Our target is FlhD, a transcriptional regulator of bacterial flagellar genes. The site we're looking at is a mostly helical surface, with hydrophobic side chains flanked by polar and charged ones.

Here is the target sequence: MDTQDIVSEISELNLTYLMLAQQMLAKDRDAALFRLGISEELADILLTMSPAQIVKLASTNMLLCRFRFDDHAILGLVTQPHRDKGLQQSQMSILLARQAVEQIN

And here is our starting design, an 83-residue minibinder: SDAADRLRDFFRRVRDSGALSEKDYLDLIELVDEYEDARDSGELTPTLKRQIRRVFAFQVKKINEKYQSGGEGERILEELFAQ

The binder meets the site with its second and third helices. We compare each variant with the best design so far, the reference, and every swap is in the binder. Keep in mind that the structures and binding effects, however believable, are all computed and none is measured.

## Variant 1

We begin with L31F and L48F. In helix 2, Leu31 rests on the target's Pro51 and Ala52; in helix 3, Leu48 only grazes the target's Val55.

The modelled interface improves, and this becomes our reference. Both phenylalanines lie against the target's Val55, and Phe31 keeps the leucine's contacts. Binder Lys23 also gains a hydrogen bond to the target's Thr48 backbone, though some hydrogen bonds from helix 3 are lost. The rings probably cover this hydrophobic patch more fully, but we can't yet divide the credit.

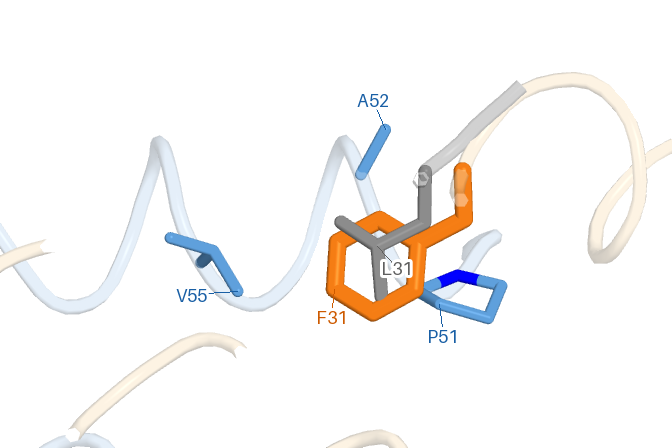
L31F, with the old side chain in gray, the new one in orange, and the target's Pro51, Ala52 and Val55 in blue. Throughout, dashed lines are the polar contacts of just the one model drawn; the discussion ignores those that don't recur across predictions.

## Variant 2

Next come E34F and R50K. Glu34 now just brushes the target's Ala52, while Arg50 hydrogen-bonds to the target's Ser8 and forms a salt bridge with its Glu12.

The variant scores about level with the reference, which stays. Phe34 spreads over the target's Ala52, Val55 and Lys56, but Lys50 hardly reaches Glu12. Perhaps added packing offsets the lost polar bonds.

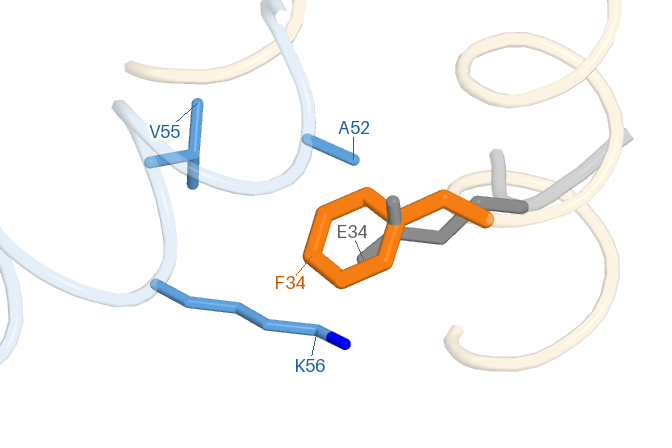
E34F beside the target's Ala52, Val55 and Lys56.

## Variant 3

Now take F31M, F48K, R54P and V55I. Both phenylalanines touch the target's Val55, and the binder's own Val55 meets target Leu15, Pro51 and Val55. Arg54 bonds to the target's Glu12, through side chain and backbone, and to Thr16, while leaning on Leu15.

This scores far below the reference, with no reliable bound arrangement. Proline is an obvious suspect, since it removes the arginine's bonds and tends to break helices.

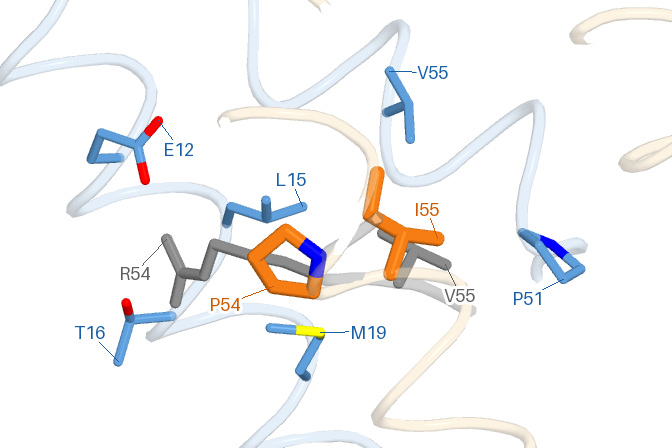
V55I and R54P overlaid on the reference pose, near target Glu12, Leu15, Thr16, Met19, Pro51 and Val55.

## Variant 4

Here we have K23R, F31Y, F48N and R54E. They replace the lysine bonded to the target's Thr48, both rings on its Val55, and the arginine paired with its Glu12.

The set is expected to hurt badly, and the binder's placement becomes uncertain. Glu54 would face a like charge in the target's Glu12, and Asn48 would put a polar group on a hydrophobic patch; either could contribute.

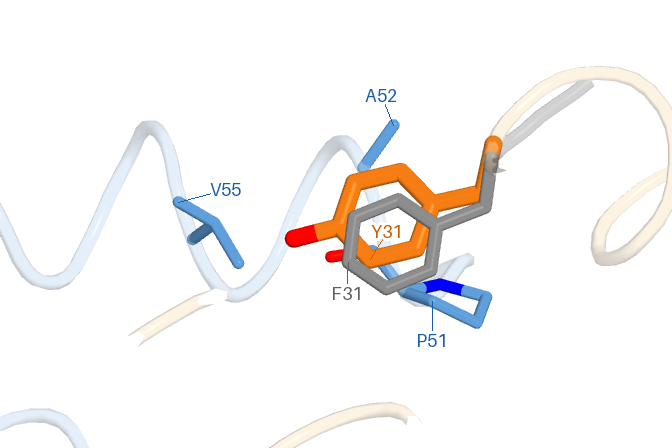
F31Y laid onto the reference pose, with the target's Pro51, Ala52 and Val55.

## Variant 5

Consider F31L, E34A, Q51H and Q68P. Phe31 covers the target's Pro51, Ala52 and Val55, Glu34 skims its Ala52, and Gln51 lies against its Leu15. Gln68, in a loop, has no lasting contact with the target.

The variant underperforms in silico. His51 meets the target's Ser11, Glu12 and Leu15 and hydrogen-bonds to Glu12, while Ala34 and Pro68 stay clear. But Leu31 falls short of the target's Val55, and binder Lys23 loses its backbone bond. Those losses may outweigh the histidine's gains.

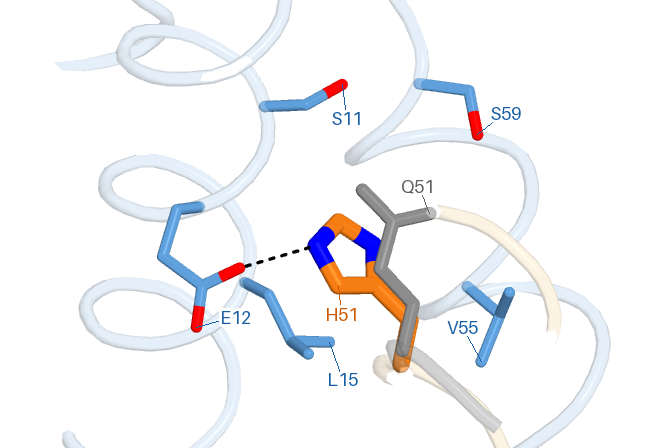
Q51H among the target's Ser11, Glu12, Leu15, Val55 and Ser59.

## Variant 6

The swaps L28Y and F31M both sit in helix 2. Leu28 lightly touches the target's Pro51, next to Phe31 on the hydrophobic patch.

The modelled interface deteriorates sharply. Tyr28 finds no regular partner, Met31 misses the target's Val55, and the binder's Val55 loses hold of target Pro51 and Val55. The central packing seems to loosen, though either swap could be responsible.

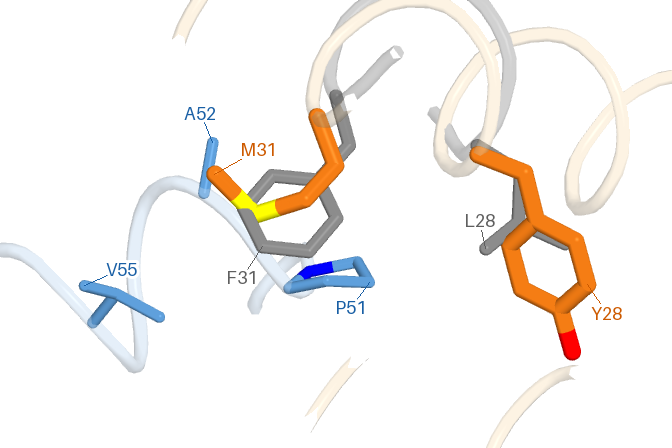
F31M and L28Y by the target's Pro51, Ala52 and Val55.

## Variant 7

Over in helix 3, we try Q51H and R54L. Both original residues touch the target's Leu15, and Arg54 also bonds to its Glu12 and Thr16.

We land far below the reference, without a trustworthy model of the complex. His51 was compatible with a defined interface in variant 5, so suspicion falls on Leu54, which can supply neither a charge nor side-chain hydrogen bonds.

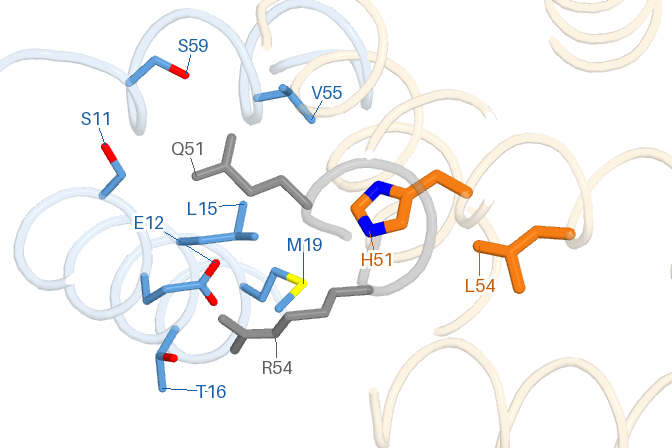
R54L and Q51H superimposed on the reference pose, around target Ser11, Glu12, Leu15, Thr16 and Met19.

## Variant 8

What about exchanging one positive residue for another, with K23R and R50K? Lys23 bonds to the target's Thr48 backbone, and Arg50 to its Ser8 and Glu12.

The pair underperforms by a wide margin in silico. Yet Arg23 keeps the backbone bond, and Lys50 keeps the salt bridge. Lys50 does lose the target's Ser8, but binder Thr47 picks it up. The contacts don't explain a drop this large.

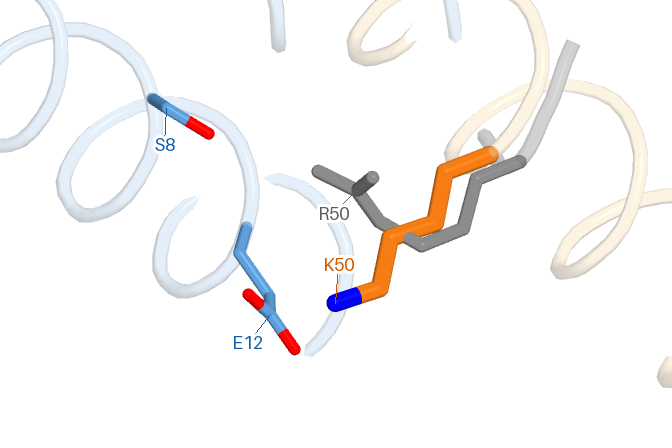
R50K facing the target's Ser8 and Glu12.

## Variant 9

Now for L28F and R50N. Leu28 sits at the fringe of the target's Pro51, and Arg50 spans its Ser8 and Glu12.

This combination is expected to hurt. Phe28 does settle against Pro51, but Asn50 scarcely reaches Glu12, and binder Arg54 loses its bond to that residue's backbone. A short, neutral amide probably cannot stand in for arginine here.

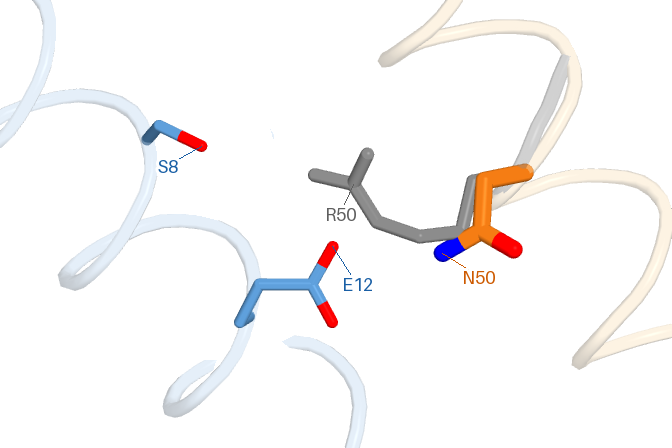
R50N with the target's Ser8 and Glu12.

## Variant 10

This variant combines D27S, L28D, R50Y and F58L. Asp27 touches the target's Ser50, Leu28 grazes its Pro51, Arg50 holds its Ser8 and Glu12, and Phe58 rests against its Met19 and Gln23.

It scores well below the reference, a large drop, and no dependable pose emerges. Losing a salt bridge while putting a charge at a hydrophobic position could explain that, but we can't single out one swap.

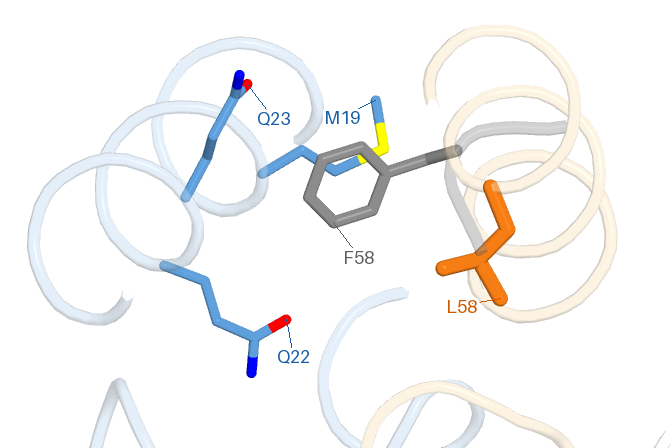
F58L placed on the reference pose, near the target's Met19, Gln22 and Gln23.

## Variant 11

Our next swaps are K23E, F31H, E34P and F48Y. The old residues all face one region of the target: Lys23 at Thr48, Glu34 loosely at Ala52, and the phenylalanines around Val55.

The predicted interface deteriorates severely, leaving the binding mode unresolved. Pro34 may distort helix 2, and the more polar rings may suit the hydrophobic patch poorly.

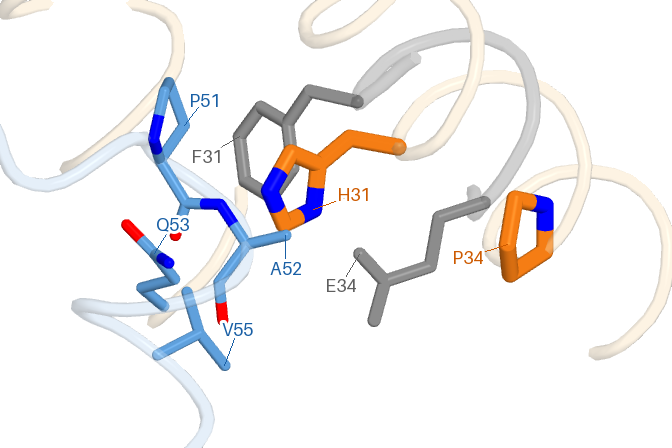
F31H and E34P near the target's Pro51, Ala52, Gln53 and Val55.

## Variant 12

With F31V and F58I we replace the ring over the target's Pro51, Ala52 and Val55, and the ring against its Met19 and Gln23.

These swaps are expected to hurt a great deal, and we get no credible docked structure. Valine is probably too short to cover the patch, and both newcomers branch close to the backbone, which helices tend to disfavor.

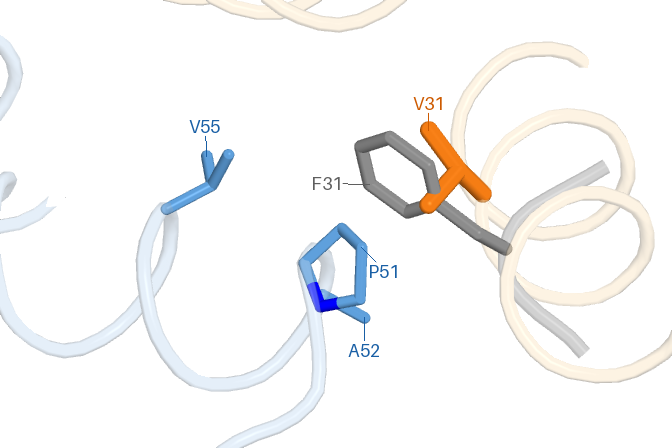
F31V with the target's Pro51, Ala52 and Val55.

## Variant 13

We stay at those positions for F31L and F58Y, starting again from Phe31 on the hydrophobic patch and Phe58 on the target's Met19 and Gln23.

The result scores below the reference. Tyr58 preserves the old contacts, whereas Leu31 misses the target's Val55 and binder Lys23 lets go of target Thr48. We saw the same losses in variant 5, which suggests that the ring at 31 matters.

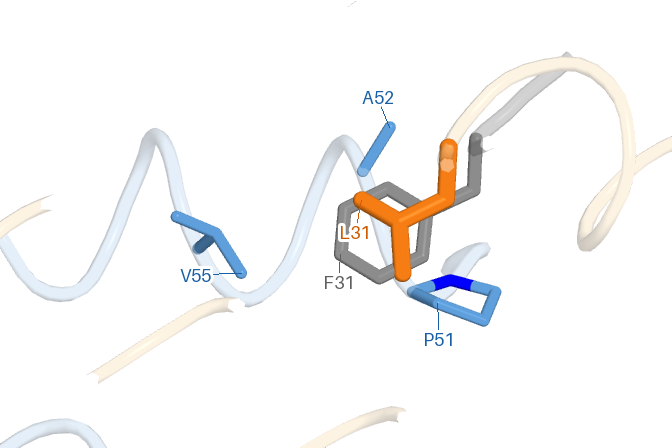
F31L next to the target's Pro51, Ala52 and Val55.

## Variant 14

Take K23Q, F31M, E34Q and R54T together. On the target, Lys23 binds Thr48, Phe31 covers the Pro51 patch, Glu34 brushes Ala52, and Arg54 engages Glu12, Leu15 and Thr16.

In silico, the variant underperforms heavily and has no well-defined position on the target. Threonine lacks arginine's reach and charge, and methionine lacks the ring's breadth, so both helices may lose their grip.

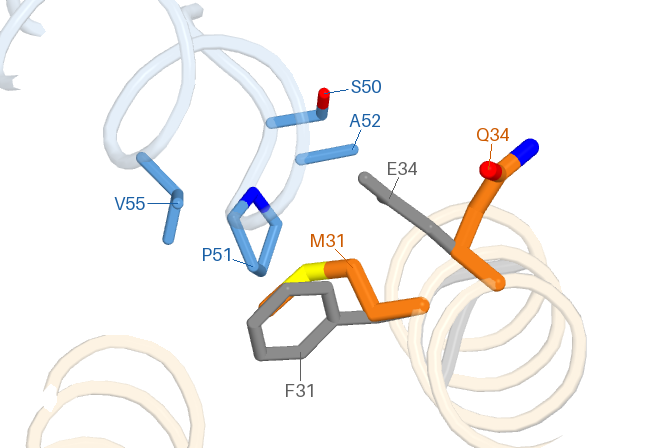
F31M and E34Q mapped onto the reference pose, beside target Ser50, Pro51, Ala52 and Val55.

## Variant 15

Here Q51L and R54M put hydrophobic side chains around the target's Leu15. Gln51 and Arg54 both touch it, and the arginine also bonds to target Glu12 and Thr16.

The variant falls far below the reference in score, and its pose is doubtful. Methionine can mimic arginine's greasy stem but not its charged tip, a likely cost beside Glu12.

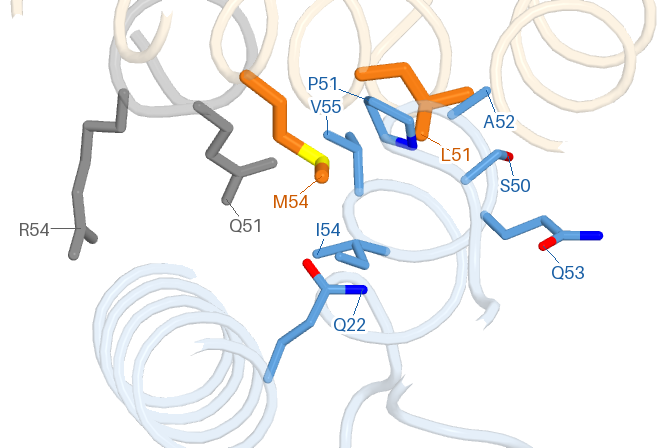
R54M and Q51L overlaid on the reference pose, with target Gln22 and the stretch from Ser50 to Val55.

## Variant 16

Now we make S17A, F48L, Q51L and F58Q. Ser17, in helix 1, is out of steady reach of the target. Phe48 touches the target's Val55, Gln51 its Leu15, and Phe58 its Met19 and Gln23.

This one outperforms the reference in silico and replaces it, so all four swaps carry forward. Leu51 nestles against target Ser11, Glu12 and Leu15. Binder Thr47 regains the target's Ser8, and binder Ile52 its Val55. Leu48 makes only glancing contacts, Gln58 keeps Met19, and Ala17 remains off the interface.

Helix 3 may simply seat better, though no swap is isolated. Notice that Leu51 is accommodated here alongside Arg54, which points to R54M as the trouble in variant 15.

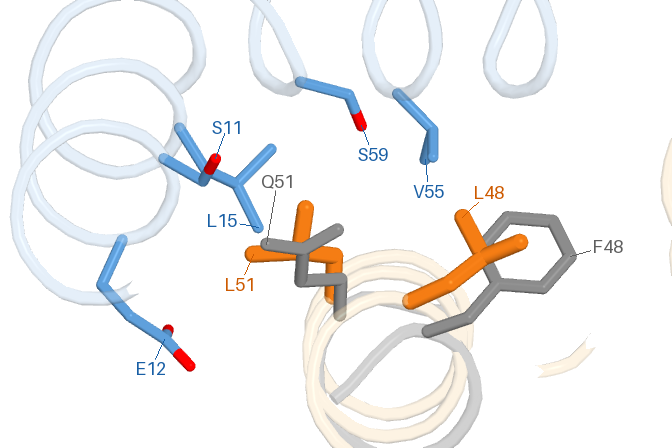
Q51L and F48L with the target's Ser11, Glu12, Leu15, Val55 and Ser59.

## Variant 17

From the new reference we try K23L, L28F, T47S and L51A. On the target, Lys23 bonds to Thr48, Leu28 skims Pro51, Thr47 bonds to and touches Ser8, and Leu51 contacts Ser11, Glu12 and Leu15.

The modelled interface deteriorates drastically, with no convincing pose left. Alanine would probably leave a gap by Leu15, and Leu23 cannot make the lysine's hydrogen bond.

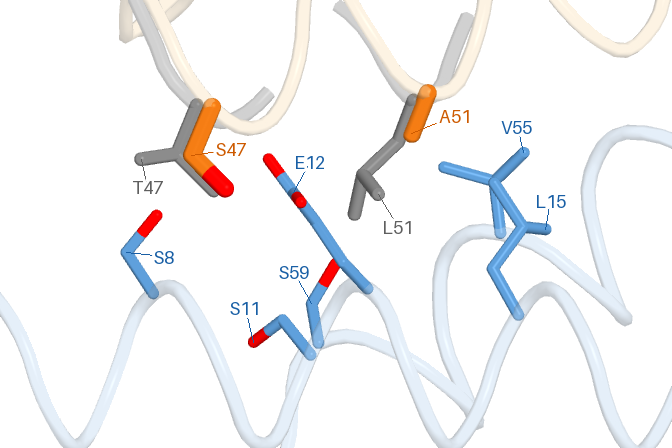
L51A and T47S near the target's Ser8, Ser11, Glu12 and Leu15.

## Variant 18

We turn to I52M and R54H. Ile52 lies against the target's Val55, and Arg54 ties into its Glu12, Leu15 and Thr16.

The pair scores below the reference. Met52 keeps the valine contact, and His54 touches target Leu15 and Met19, but the bonds to Glu12 and Thr16 disappear. Their loss is the likeliest cause.

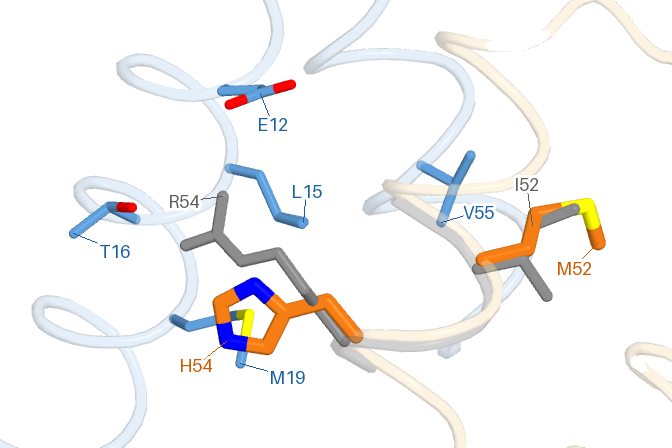
R54H and I52M among the target's Glu12, Leu15, Thr16, Met19 and Val55.

## What the target wants

The best design overall is variant 16, which carries S17A, L31F, Q51L and F58Q relative to the start. It scores far above the starting design, and its interface is predicted with confidence.

Its sequence is: SDAADRLRDFFRRVRDAGALSEKDYLDLIEFVDEYEDARDSGELTPTLKRLIRRVFAQQVKKINEKYQSGGEGERILEELFAQ

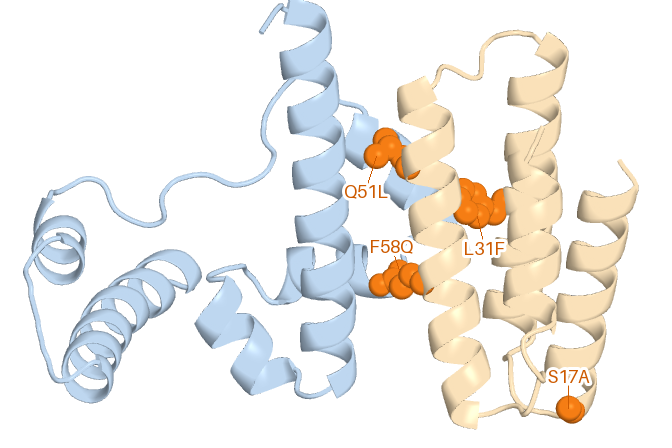
The final complex, with the target in pale blue, the binder in pale orange, and side chains that differ from the start as orange spheres.

So what do the predictions favor? First, a hydrophobic center: binder Phe31 across the target's Pro51, Ala52 and Val55, supported by binder Ile52 and Val55, with Leu51 against target Leu15. Second, long, positive side chains facing the target's Glu12, with Arg54 also reaching Thr16 and Arg50 reaching Ser8. Around the rim, they favor polar partners: binder Lys23 for the target's Thr48 backbone, Thr47 for its Ser8, and Glu34, which in the final model forms a salt bridge with its Lys56. Positions 48 and 58 don't appear to need rings.

The predictions argue against smaller or more polar residues at binder position 31, against prolines in the contacting helices, and above all against giving up Arg54. Those swaps always came with others, so the individual blame is inferred, but every variant that replaces Phe31 or Arg54 scores below its reference.